# Exploring a minibinder for a bacterial rhodanese domain-containing protein

The target is a bacterial rhodanese domain-containing protein: MKLTFLFLFTFASFSLSAQETLEDLLQKYNTKNVAYISVQELAMPKTQAIILDAREFNEYQVSHLKNAIPVGYNEFDLQETTLQLNNKQQLIVVYCSLGIRSENIAKKLTKAGYTNVLNLYGGIFEWKNNGFEVYDSTETLTEKIHTFSPEWSKWLTSGEKVFN

The starting binder: MRRRRHIRFSLELAIDIVEWFVEARKEGDDELLREYLEFFKKHEKERKKFRRILRANPELIREAEEDAPPNSEEFRKLLEYILSR

The two are predicted to dock like this:
Amino acid sequence: MKLTFLFLFTFASFSLSAQETLEDLLQKYNTKNVAYISVQELAMPKTQAIILDAREFNEYQVSHLKNAIPVGYNEFDLQETTLQLNNKQQLIVVYCSLGIRSENIAKKLTKAGYTNVLNLYGGIFEWKNNGFEVYDSTETLTEKIHTFSPEWSKWLTSGEKVFN
Amino acid sequence: MRRRRHIRFSLELAIDIVEWFVEARKEGDDELLREYLEFFKKHEKERKKFRRILRANPELIREAEEDAPPNSEEFRKLLEYILSR
Repeated sequence: MKLTFLFLFTFASFSLSAQETLEDLLQKYNTKNVAYISVQELAMPKTQAIILDAREFNEYQVSHLKNAIPVGYNEFDLQETTLQLNNKQQLIVVYCSLGIRSENIAKKLTKAGYTNVLNLYGGIFEWKNNGFEVYDSTETLTEKIHTFSPEWSKWLTSGEKVFN
Repeated sequence: MRRRRHIRFSLELAIDIVEWFVEARKEGDDELLREYLEFFKKHEKERKKFRRILRANPELIREAEEDAPPNSEEFRKLLEYILSR
């Protein structure tokens, strides 16, 4: 009787403590000391940023932040990207799904002399989860978000999940 | 670290937003003040968070109002909307 009750309590405690937060995930992967910007700050009208989408092009085509420039991740080309970036002090915000891939791209830009490069905390998932708008390949509002992988799809809690 | 202070709607962001409101008023940028108002009308969750922070830190509003030129109707409308229930 007492032992059975102890096992039930132990299982409940273990199950509750097993949840990984977005913060925990990003701390594990993001080791390059790139500063973040929140989705709330980026969405404010005052925030004038060049927004770089550091995902694969098929992810961008499903949806992206308004005015985002697709720069890729696996096919990212620093020289081609910097041709579009003529002010090294301009605010540049790099995003991907969660902010993991985009840290690497942001670091490459910083090493190339860009002095104001930020990583979007939680990426397009956090953006959509907080009710901010995304646009499809025709620049029309959509609810669709490419989830990157089945494993990462759990971090998207709003909108229509697309995996292709 | 600095990265964590920018991961949510924080007091630090609220301070920056108030400064942006004051800057727009000083420059006479009524269109930007209207854009701020439309942002908070569209994003009620953010408005409520901002209101809570401002009510907990009333000096931010007092200092902003003291630093204002008189007769900024768009600035007045913006603050009244944010602080409304």

All structures here are predicted, and every binding outcome is computed from them rather than measured.

## 1. What does H43Y/K49T do?

The binder's H43 rests against target F132, while K49 has no steady partner. The modelled interaction gets stronger, and this variant becomes the template for further substitutions. Y43 still meets F132, and T49 stays free. A larger ring may suit that aromatic neighbour, though neither substitution is tested alone.

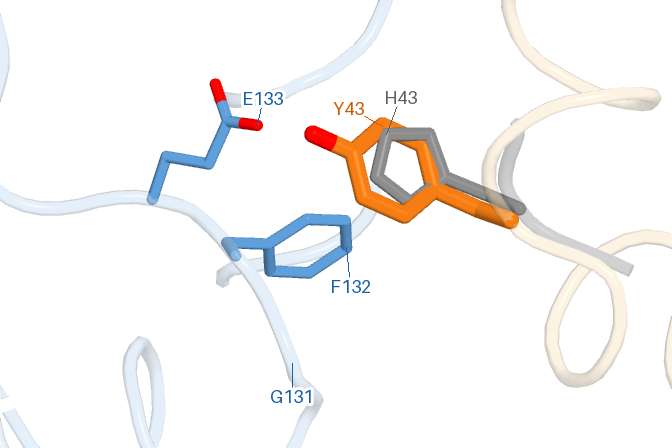
H43Y (old side chain gray, new orange) beside target G131, F132 and E133 (blue). These views use one predicted model apiece and draw its polar contacts as dashes; some don't hold up in repeat predictions, and the text doesn't count them.

## 2. How does L13N/E35V/Y36I/F39L fare?

Binder L13 touches target Q40 and E41. On helix 2, E35 meets target P45, Y36 covers M44, P45 and K46, and F39 contacts A43, M44, P45 and F132.

The modelled interaction gets far weaker. No reliable pose emerges, but losing aromatic cover over this largely nonpolar patch is a plausible cause.

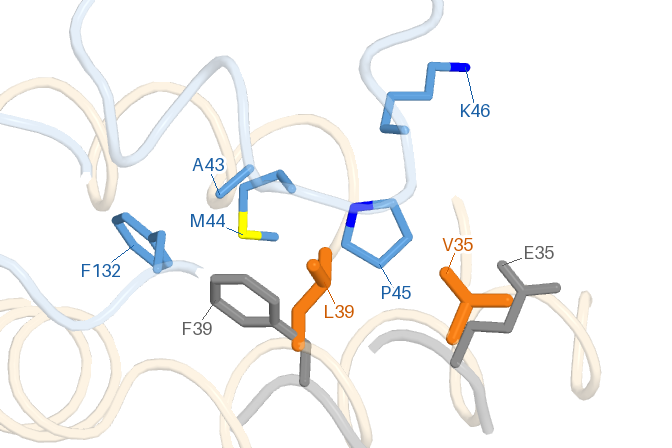
F39L and E35V, overlaid on the template's pose, near target M44, P45 and F132.

## 3. What about R5Q/I7A/E23L/F39L?

In the binder's opening loop, R5 grazes target A35 and Y36, and I7 lies against target Y36 and Y121. Binder E23 forms a salt bridge with target K46, while F39 spans A43–P45 and F132.

This set is expected to hurt badly, and the binder cannot be placed confidently. Suspicion falls on the recurring F39L, without proof.

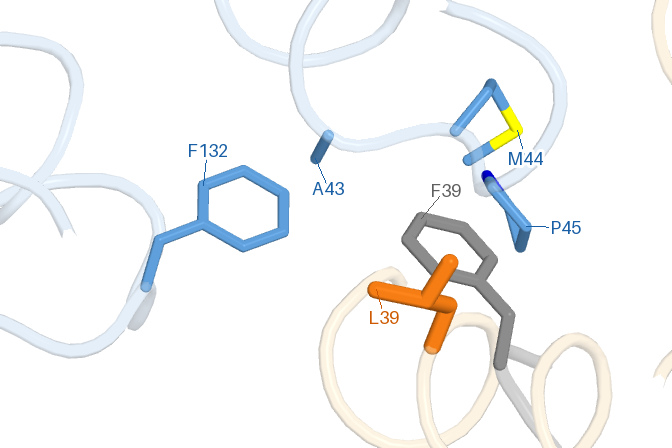
F39L among target A43, M44, P45 and F132.

## 4. Where does R3W/I7H/E35M/F40W lead?

Binder R3 brushes target A35, I7 meets target Y36 and Y121, and E35 and F40 touch P45 and M44 respectively.

A much weaker modelled interaction results. H7 keeps only Y121, W3 finds no steady partner, and M35 and W40 preserve the old contacts. These modest differences leave the size of the drop unexplained.

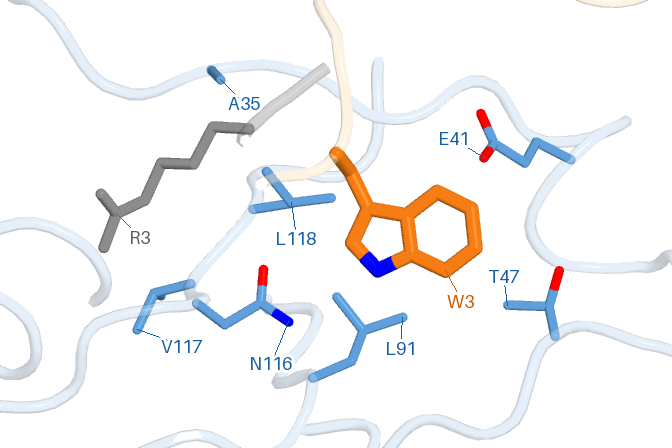
R3W, with target residues including A35, E41 and T47.

## 5. What happens with R3N/R5A/F39L/Y43N?

Binder R3 and R5 skim the target around A35, while F39 and Y43 share target F132.

The predicted interaction weakens sharply, leaving no trustworthy pose, as in both earlier steps containing F39L. Removing the rings around F132 probably contributes.

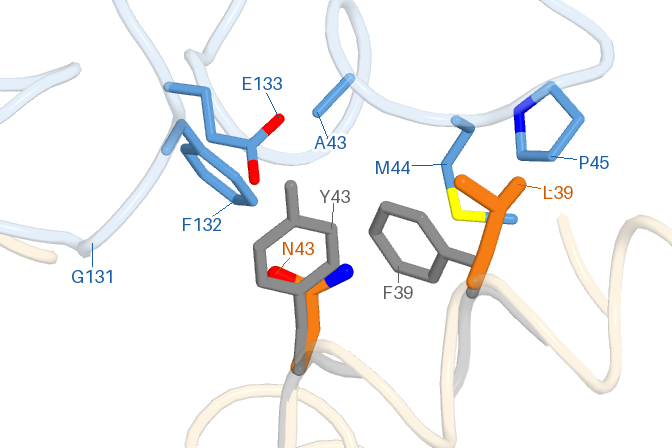
F39L and Y43N, overlaid on the template's pose, near target M44, P45 and F132.

## 6. What follows from I7F/F9G/K42Y/E46I?

Binder I7 touches target Y36 and Y121, F9 meets Q40, K42 pairs with E133, and E46 contacts Q40 and F132.

Together these substitutions are expected to hurt greatly. F7 keeps only Y121, G9 and I46 lose Q40, and Y42 trades the salt bridge for a hydrogen bond and packing. The pose shifts, breaking the backbone hydrogen bond between binder H6 and target S38. Glycine may leave the loop too flexible.

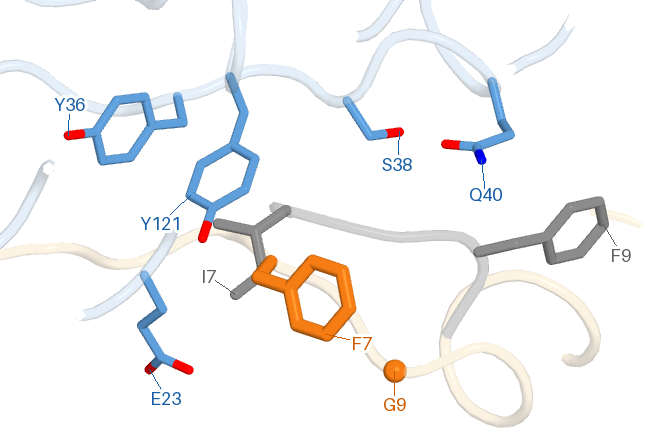
I7F and F9G near target Y36, S38, Q40 and Y121.

## 7. What is the effect of E23L/Y36T?

Binder E23 pairs with target K46, and binder Y36 lies across M44–K46.

The modelled interaction becomes far weaker. L23 has no steady contact, T36 scarcely reaches P45, and the binder shifts, again losing its backbone bond to S38. Threonine is probably too short to replace the ring.

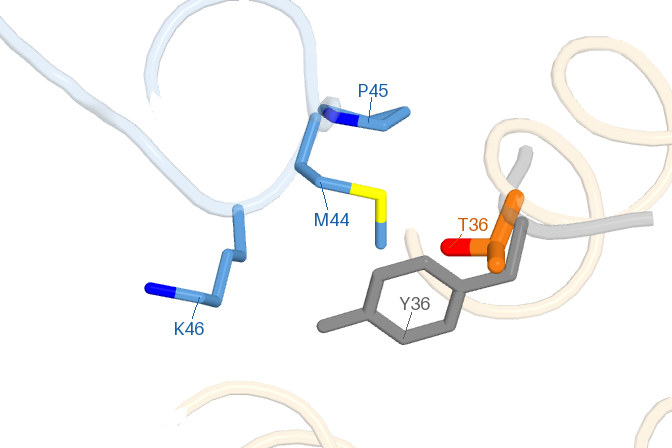
Y36T beside target M44, P45 and K46.

## 8. How does R3L/F40S compare?

Binder R3 grazes target A35, and F40 leans on target M44.

This pair is predicted to hurt severely. L3 only brushes target K32 and A35, and S40 loses M44. Binder L13, Y36 and E46 also lose some packing, despite gains elsewhere, so F40 may help position its neighbours.

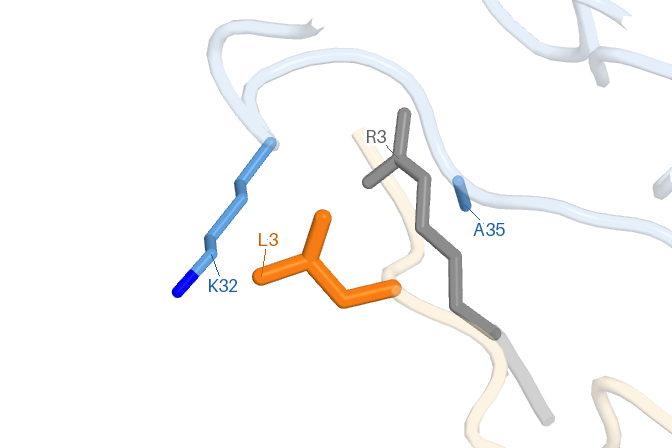
R3L near target K32 and A35, with the old binder overlaid on the new pose.

## 9. What comes of L32Y/Y36S/K45T/E46D?

Binder L32 and K45 lightly touch target P45 and N130 respectively. Binder Y36 covers M44–K46, and E46 meets Q40 and F132.

The modelled interaction weakens greatly. Y32 settles against P45 and K46, but S36 and D46 make only glancing contacts, and T45 makes no steady one. A ring at 32 apparently cannot offset the shortened side chains.

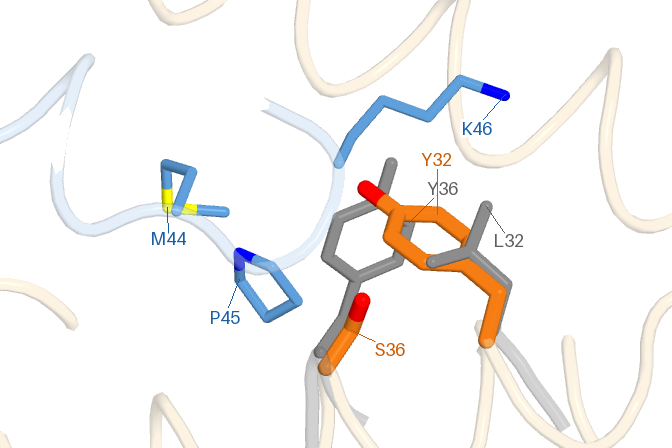
Y36S and L32Y beside target M44, P45 and K46.

## 10. What does I7T/E63I do?

Binder I7 sits against target Y36 and Y121, while E63, on helix 4, has no steady partner.

Predicted binding is essentially unchanged, so the template stays. T7 retains both tyrosines, and I63 remains free. Threonine branches like isoleucine, suggesting that shape matters at position 7.

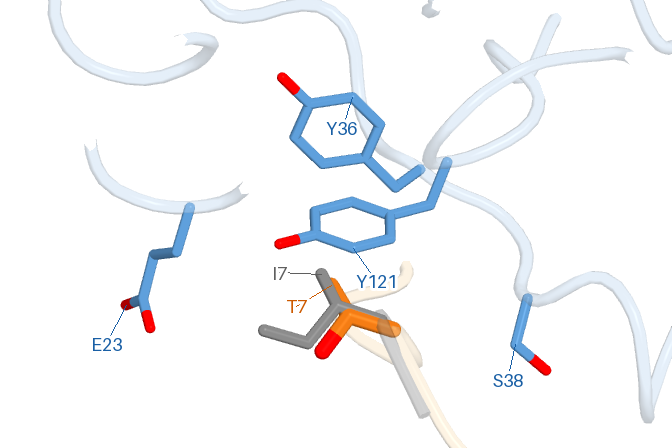
I7T near target Y36 and Y121.

## 11. What about M1R/K45R?

Binder M1 makes no lasting contact, and K45 grazes target N130.

The modelled interaction holds level, and the template is kept. R1 stays free, while R45 merely brushes target N129 and N130, consistent with a conservative swap at the interface's edge.

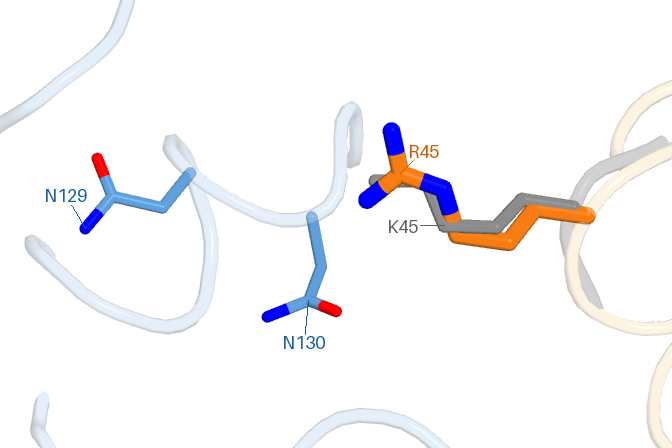
K45R beside target N129 and N130.

## 12. How does R3P/S10D/E35K/Y36F fare?

Binder R3 skims target A35, S10 has no steady partner, E35 meets P45, and binder Y36 covers M44–K46.

The modelled interaction gets stronger, making this the new template. P3 and D10 lack steady contacts, while K35 and F36 keep the old ones. Binder F9 gains target M44, and L32 settles onto P45 and K46. Binder E23's salt bridge and F40's contact with M44 disappear, so neither seems essential. Dropping the tyrosine hydroxyl may permit snugger packing, although the substitutions cannot be credited separately.

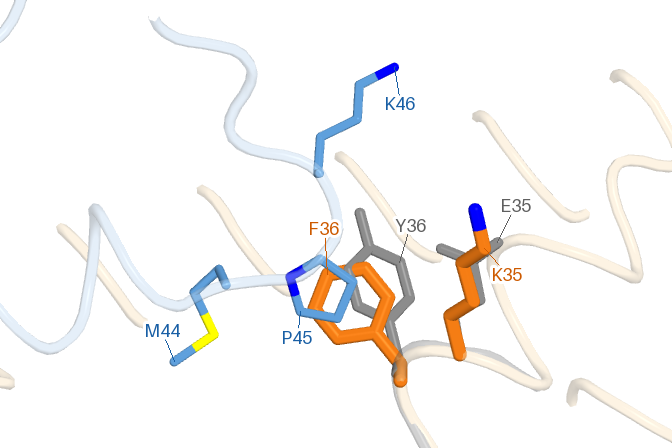
Y36F and E35K beside target M44, P45 and K46.

## 13. What happens with I7V/Y43F?

Binder I7 contacts target Y36 and Y121, and Y43 rests on target F132.

Predicted binding barely moves, and the template stands. V7 and F43 keep the same partners, suggesting that a small branched residue and a plain ring suffice.

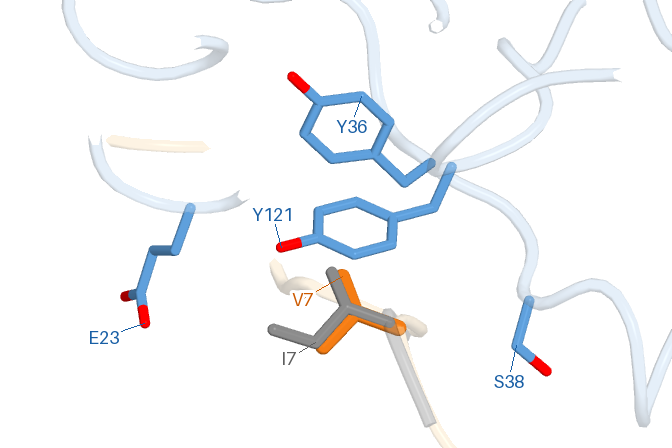
I7V near target Y36 and Y121.

## 14. Where does H6F/F36Y/K42H/E46V lead?

Binder H6 hydrogen-bonds to target E41 and, backbone to backbone, to S38. F36 covers target M44–K46, K42 pairs with E133, and E46 meets Q40 and F132.

The combination is expected to hurt. F6 keeps the backbone bond but only rests against E41, H42 replaces the salt bridge with a hydrogen bond, and V46 loses Q40. Binder Y36 holds its patch, yet F9 leaves M44 and L32 leaves P45. Both poorer polar pairing and this partial reversal of step 12 could contribute.

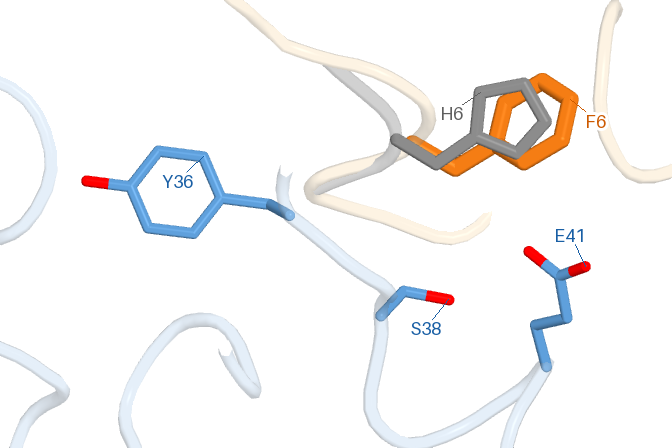
H6F beside target Y36, S38 and E41.

## 15. How does R4N/I7T/R8I/F36I compare?

Binder R4 grazes target A35 and Y36, I7 meets target Y36 and Y121, R8 forms a salt bridge with target E23, and F36 covers M44–K46.

The modelled interaction gets weaker. N4 rests on target Y36 and T7 keeps both tyrosines, but I8 loses the bridge and I36 holds only P45. Since I7T is tolerated in step 10, the missing ring and charge are likelier causes.

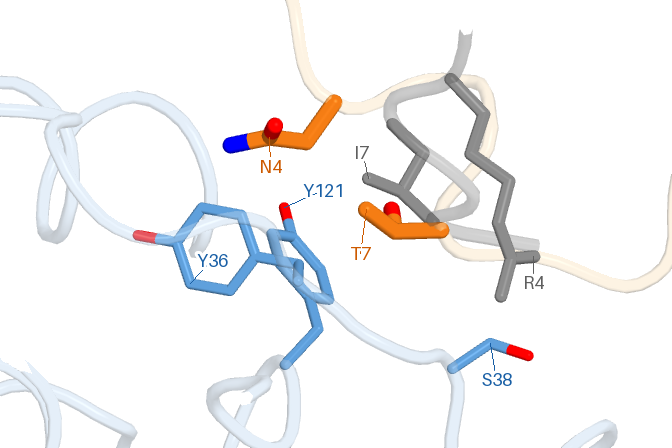
R4N and I7T near target Y36, S38 and Y121, with the old binder overlaid on the new pose.

## What this target wants

The best design comes from step 12 and carries R3P/S10D/E35K/Y36F/H43Y/K49T. Its modelled interaction is far stronger than the starting binder's.

Its sequence: MRPRRHIRFDLELAIDIVEWFVEARKEGDDELLRKFLEFFKKYEKERKTFRRILRANPELIREAEEDAPPNSEEFRKLLEYILSR

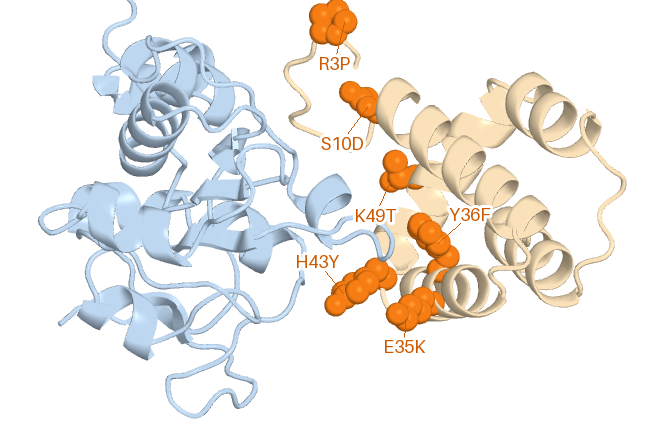
The final complex, with the target pale blue, the binder pale orange and substituted side chains as orange spheres.

The predictions favor aromatic rings at binder positions 36, 39 and 43, covering target A43–K46 and F132. Phenylalanine looks best at 36 and 39, while tyrosine or phenylalanine serves at 43. Binder F9, I17, W20 and L32 add nonpolar packing around M44–K46.

They also favor a compact, branched residue at binder position 7 against target Y36 and Y121. The best design retains H6's backbone bond to target S38, E46's reach to Q40, and salt bridges from R8 and K42 to target E23 and E133.

Changes to avoid are removing the rings at 36 or 39, replacing F40 or E46, and placing a ring at 7. Each accompanies weaker predicted binding, though always alongside other substitutions.